Side-chain choices in a nanobody against scorpion toxin Ts37

The starting design is a 125-residue nanobody that sits against Ts37, a putative sodium channel toxin from Tityus serrulatus, mainly through its CDR2 and CDR3 loops. Every structure and every verdict on binding here comes from computation, not measurement.

Target sequence: SRDGFLLDRNFCRIKCSFLGSNSMCADRCTVLGASAGHCNNYACFCTDLRDRVKIWGDSVRCRKP

Starting design: DVQLVESGGGLVQPGGSLRLSCAASGFTISSSLMGWFRQAPGKEREFIGAISQNGDSAYYADSEQGRFTISRDNSKNTLYLQMNSLRPEDTAVYYCAKDGDIDVFAIHPSDYDYWGQGTLVTVSS

This is the structural model for those sequences.
């Protein structure tokens, strides 16, 4: 399993705010098989992700518009 | 109705090249994460790579480094897979896929909601 920051469809971290975003992050994490999720440092962080899930720090290129 | 139709498969010699197409209808490909998968006989579907929703980047599985290129043509609503330096181990049915309702980068087949019928690529001398 892996812990880390989720990536969006553009391979960028999923941004969040501490107000109200923990449930959104938890939902995204749970759909991917994680045990928990929350907003950490303005990005969604998951715990116990399956190894197949890509996270921030893997070899992907994020390009913001 | 969302539909994906792959084409361009066939018989090719080792070292050869093929360009696969995935024609999409019922949605705009630039609004989704699109990916390519393949399935060899007796194996599970294997992620090949994906093009980002904005089209600026592509991610490729480690086993495909440097040989395959994913691109798209938004005016034709079509996704492409250029395959070079083909090997017998690349023999498989190739599928394009559209991601599901989750707004995350996905590489597992269960995270993709719509699939084409597949196009067979056979690499043999």

Residues are numbered sequentially along each chain, not by an antibody scheme, and all mutations are in the binder. Binder L33, Q53, D99 and D103 gather around target R9, the two aspartates forming salt bridges. CDR2 lies along target N10, F11 and the C-terminal stretch. CDR3 meets target L7, F11, R52 and K54, along with the helix carrying R28, V31 and L32.

1. Does the mutant with S31T, Q53A and F105L outperform the starting design? No, it is predicted to underperform. Originally, S31 grazes target R9, Q53 packs against R9, and F105 lies against target L7, F11 and K54. Shortening the latter two side chains may cost packing, but the mutant cannot be placed reliably, and no single mutation can be blamed.

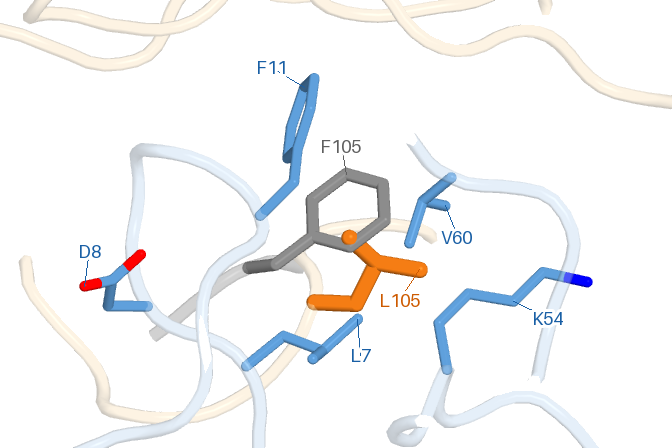
F105L overlaid on the earlier pose, with the old side chain gray, the new one orange, and target L7, D8, F11, K54 and V60 blue. Dashes in these pictures mark polar contacts in a single prediction; a bond that most other predictions lack is treated as absent in the text.

2. Does the nanobody bind better with F105V alone? No, predicted binding is worse. Valine is hydrophobic too, but probably too short to span target L7, F11 and K54 as the phenyl ring does. This is an inference from the old contacts, since the new pose is uncertain.

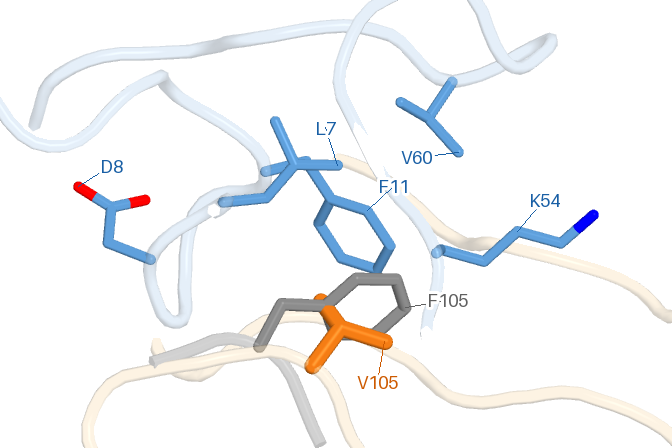
F105V beside target L7, D8, F11, K54 and V60.

3. Is I102N worth making if the goal is tighter binding? No, it is expected to bind worse. I102 rests against V31 on the target's helix. No dependable pose emerges for the mutant, but a polar amide is plausibly a poor partner for that nonpolar side chain.

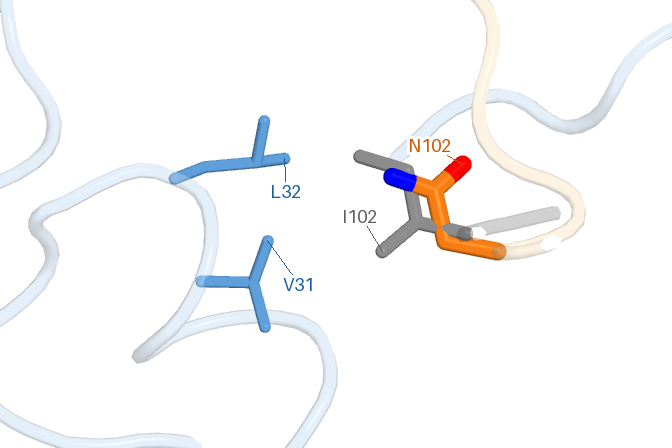
I102N beside target V31 and L32.

4. Would you expect S57E to help the binder engage the target? No, the prediction is that it hinders engagement. The small serine fits against target F11 and hydrogen-bonds to the backbone of target R61. Glutamate might seem suited to the nearby arginines, yet it may be too long for this spot, and it lacks serine's hydroxyl. Its own contacts are unresolved.

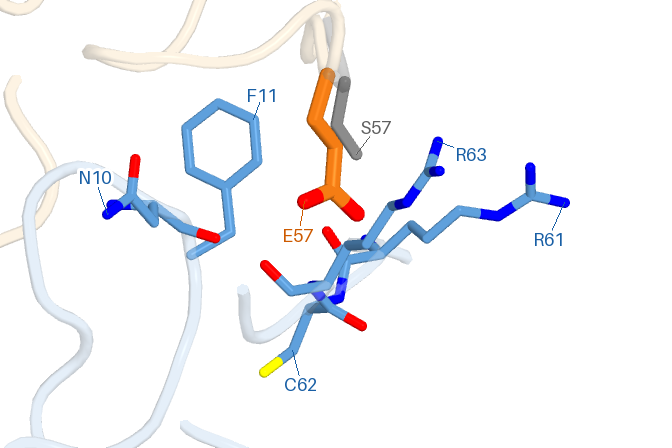
S57E overlaid on the earlier pose, with target N10, F11, R61, C62 and R63.

5. Would N54W make the nanobody bind any differently? Yes, more weakly in the prediction. N54 packs against target N10, bonds to it through the binder's backbone, and also hydrogen-bonds to the backbone of target R63. A bulky indole could disrupt this compact polar network, though the mutant's placement is too uncertain to tell.

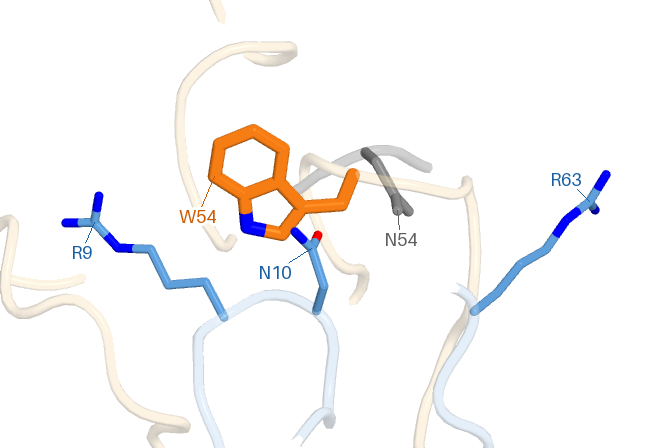
N54W overlaid on the earlier pose, with target R9, N10 and R63.

6. Is it fair to say that S32A outperforms the starting design? Yes, it is predicted to bind better. Neither serine nor alanine at this CDR1 position keeps a steady contact with the target. Elsewhere, binder D103 now sits near the like charge of target D8, hardly an advantage, so the contacts do not explain the gain. S32A is carried forward in the best design so far.

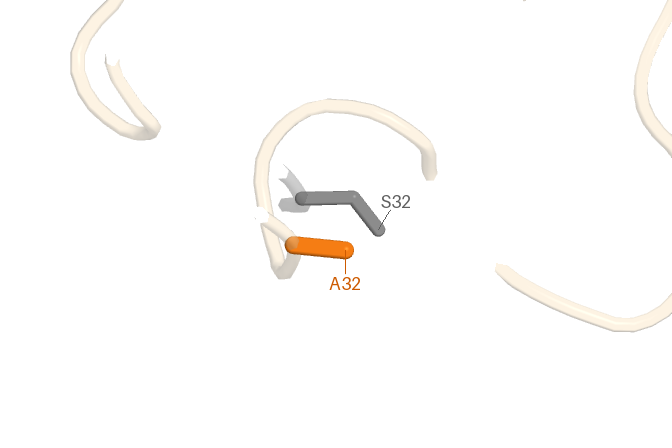
S32A, with no target residue close enough to be drawn.

7. Does binding improve with S52K, Y59P and D111I together? No, it is predicted to be far worse, and no trustworthy pose results. In CDR2, S52 nestles against target N10 and F11, while Y59 covers target F11, K54 and V60 and hydrogen-bonds to K54. In CDR3, D111 only skims target V31 and L32. Crowding by lysine or loss of the tyrosine ring could each matter, but their effects cannot be separated.

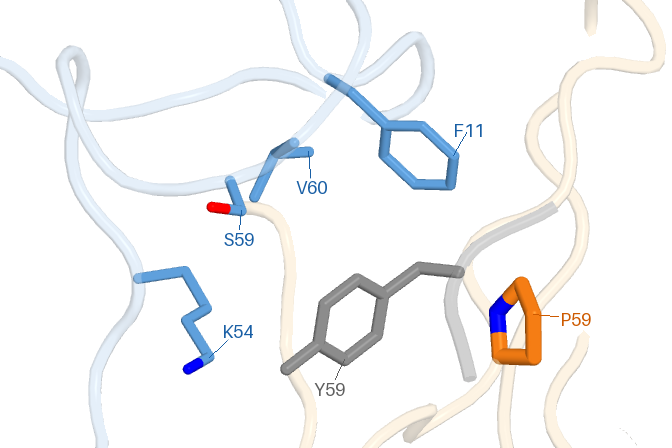
Y59P overlaid on the earlier pose, with target F11, K54, S59 and V60.

8. Is D103M worth synthesizing for a tighter grip? No, its computed binding is worse. In the best design so far, D103 lies near target D8 and hydrogen-bonds to the backbone of target R9. Methionine removes the charge repulsion, but may give up that bond without fitting well in return. Where it would settle is unclear.

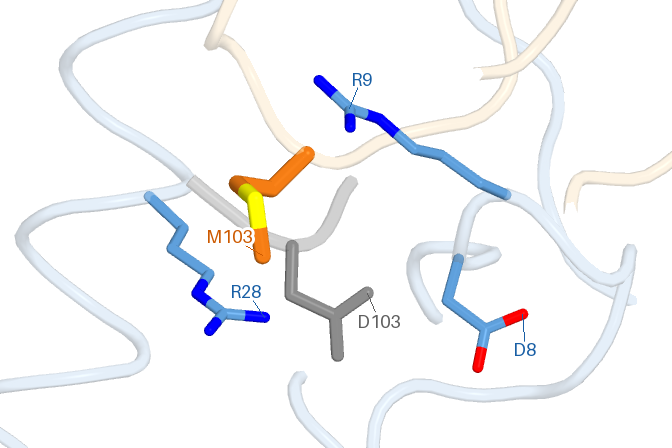
D103M beside target D8, R9 and R28.

9. Should D103P help the binder engage the target? Yes, it is expected to help. Proline packs against target R9 and R28 and removes the like charge near target D8, although binder Q53 loses a hydrogen bond to R9. Methionine also removes the charge, so the benefit more likely comes from proline's compact shape or its restraint of CDR3. D103P is kept alongside S32A.

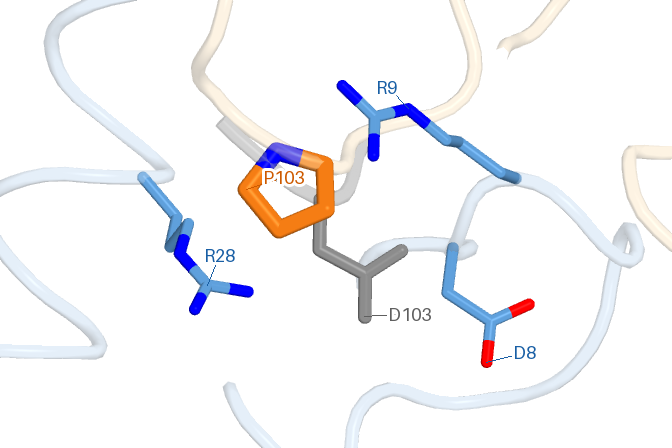
D103P beside target D8, R9 and R28.

10. Would A58Y, A106V and D113A together change binding relative to the best design so far? Yes, predicted binding is far stronger. Both before and after, position 58 in CDR2 only brushes target F11, position 106 in CDR3 only brushes target L32, and position 113 has no lasting contact. Binder I107 gains packing against target K54, which may reflect a shift in CDR3. The contacts explain little of so large a gain, and no one mutation can take the credit. All three are carried forward.

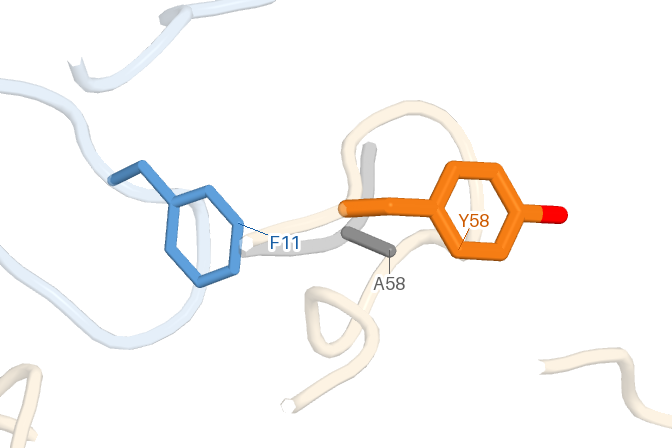
A58Y beside target F11.

11. Does the P103L mutant outperform the best design so far? No, it is predicted to fall far short. P103 fits against target R9 and R28, whereas the leucine mutant has no well-defined placement. As with methionine, hydrophobic character alone seems not to be enough here.

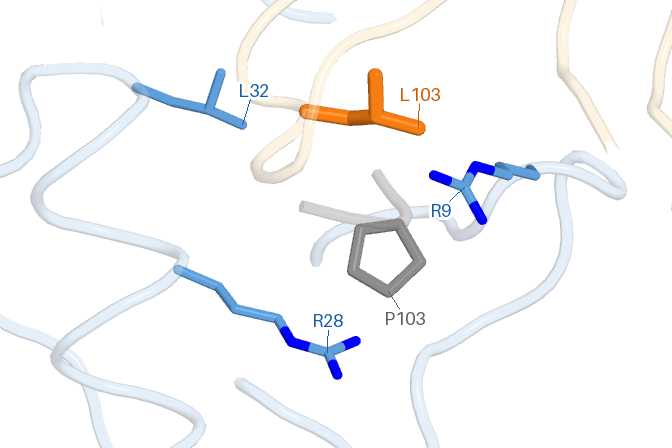
P103L overlaid on the earlier pose, with target R9, R28 and L32.

12. Does the nanobody bind better with F105Y? No, modelled binding is far worse. F105 is surrounded by target L7, F11, K54 and V60, and its backbone hydrogen-bonds to that of L7. Tyrosine adds only a hydroxyl, but this largely nonpolar site may offer it neither room nor a partner. The mutant's pose is too doubtful to confirm that.

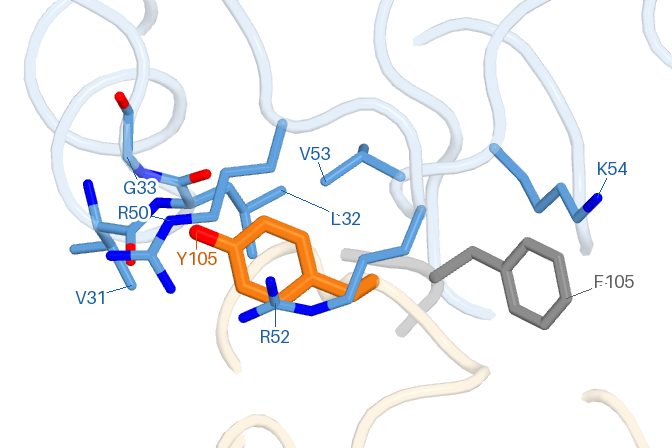
F105Y overlaid on the earlier pose, with target residues including V31, L32, R52 and K54.

13. Is a mutant combining Y59F, P103R and F105Y worth making for tighter binding? No, it is expected to bind far worse, and its position on the target is unsettled. It lacks the hydroxyl through which Y59 can bond to target K54, replaces the proline beside target R9 and R28, and alters the ring against target L7 and F11. F105Y is very costly alone, so this says little about Y59F.

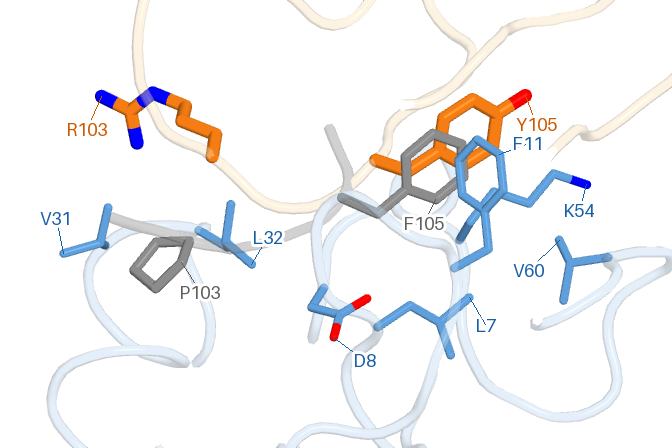
F105Y and P103R, with target residues including L7, F11, V31, L32 and K54.

14. Would you expect I107F to strengthen engagement? No, it is predicted to hinder it greatly. I107 packs against target K54, while phenylalanine reaches target R52, V53 and K54. The wider contact does not explain the loss, though accommodating the ring might strain the neighbouring part of CDR3. Touching more of the target need not mean fitting it better.

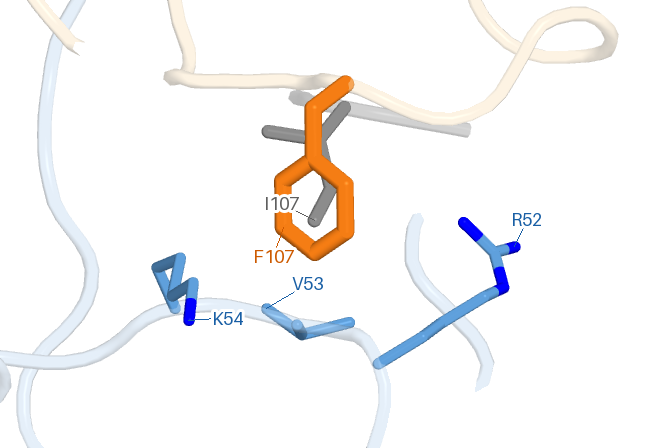
I107F beside target R52, V53 and K54.

15. Would Y58F, F105V and I107V leave binding any different? Yes, it is computed to be much weaker. Y58 has only a glancing contact with target F11, but F105 fills the site around target L7 and F11, and I107 leans on target K54. The new contacts cannot be assigned. F105V, already unfavorable alone in the starting design, probably contributes, while the roles of the other two remain open.

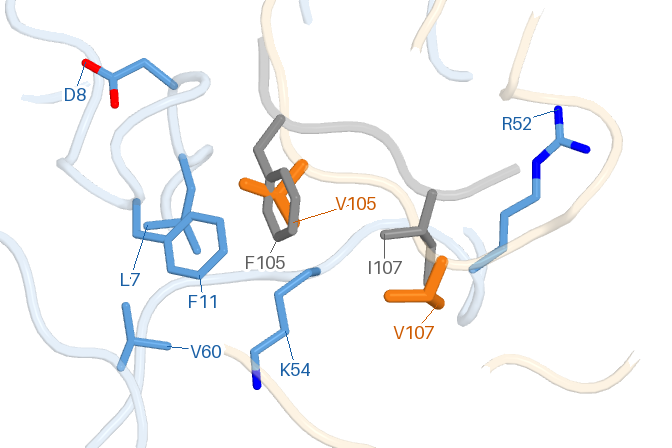
F105V and I107V, with target L7, D8, F11, R52, K54 and V60.

16. Can the mutant with Y58A, F105Y and S110I be said to beat the best design so far? No, it is predicted to underperform by a wide margin and yields no reliable pose. Y58, here returned to alanine, lies at the fringe of target F11, and S110 at the fringe of target R52. Disturbing the closely packed F105 could account for the loss, so the value of Y58 is not isolated.

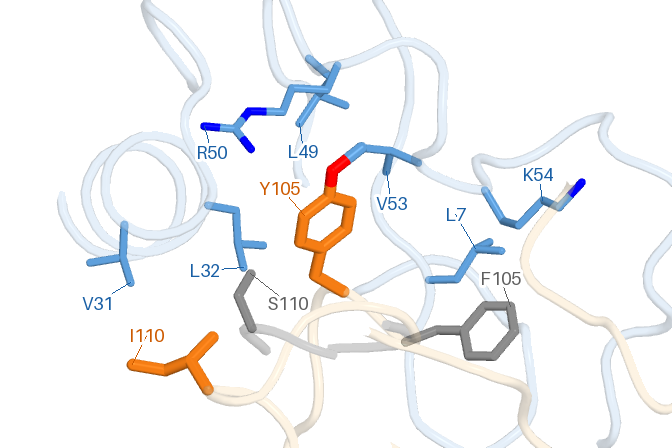
F105Y and S110I, with target residues including L7, V31, L32, V53 and K54.

17. Does S110T improve binding? No, the prediction is about the same. Serine at this CDR3 position just reaches target R52, and threonine makes no persistent contact. A conservative change at the rim apparently has little to gain or lose, and S110 stays.

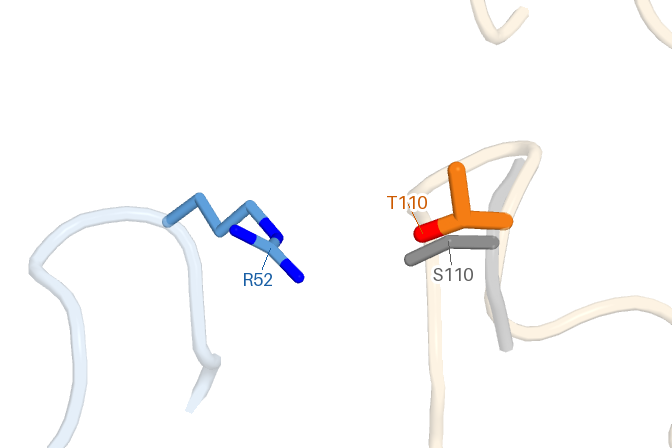
S110T beside target R52.

18. Is Q53G worth synthesizing for higher affinity? No, predicted binding is far worse. Glycine keeps the backbone hydrogen bonds to target R9 and N10 but loses glutamine's packing against R9. This suggests that the side chain matters in its own right, although glycine may also make CDR2 more flexible.

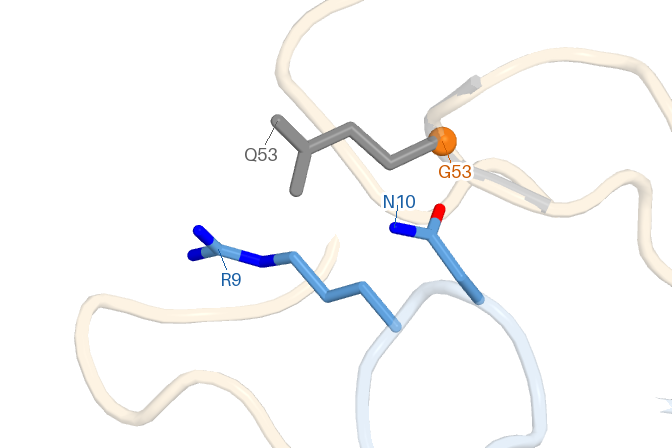
Q53G beside target R9 and N10.

19. Should P103R on its own help engagement? No, it is expected to hinder it severely. No clear pose is found, but arginine would bring a long, positive side chain to where proline meets target R9 and R28. Repulsion is plausible, yet neutral leucine also fares far worse than proline, so losing the ring may be the shared cause.

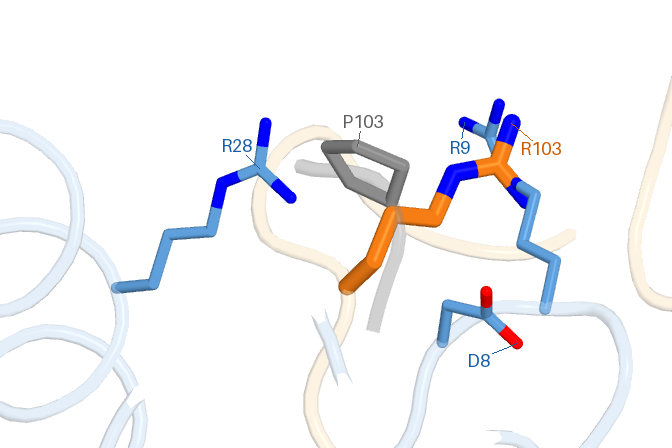
P103R overlaid on the earlier pose, with target D8, R9 and R28.

The best design overall is mutant 10, which carries S32A, A58Y, D103P, A106V and D113A. It is predicted to bind far better than the start, and its interface is modelled with confidence.

Final design: DVQLVESGGGLVQPGGSLRLSCAASGFTISSALMGWFRQAPGKEREFIGAISQNGDSYYYADSEQGRFTISRDNSKNTLYLQMNSLRPEDTAVYYCAKDGDIPVFVIHPSDYAYWGQGTLVTVSS

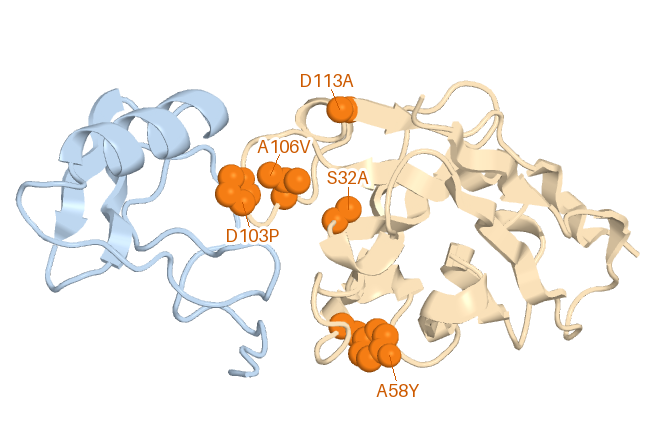
The final complex, with the target pale blue, the binder pale orange, and side chains that differ from the start as orange spheres.

Against Ts37, the predictions favor a binder that encloses target R9 and covers the patch around target F11. At R9, that means a salt bridge from binder D99, a backbone hydrogen bond from G100, and packing from L33, Q53 and a compact proline at 103. At F11, it means phenylalanine at binder 105, with S52 and Y59 alongside. Small polar side chains at binder 54 and 57 bond to the target's C-terminal backbone, while aliphatic I102 and V104 meet its helix and I107 meets its K54. Alanine at binder 32 and the group Y58, V106 and A113 are also favored, despite little direct contact.

The predictions argue against valine or tyrosine at binder 105, long flexible side chains at 103, asparagine at 102, glycine at 53, glutamate at 57, and aromatic bulk at 54 or 107.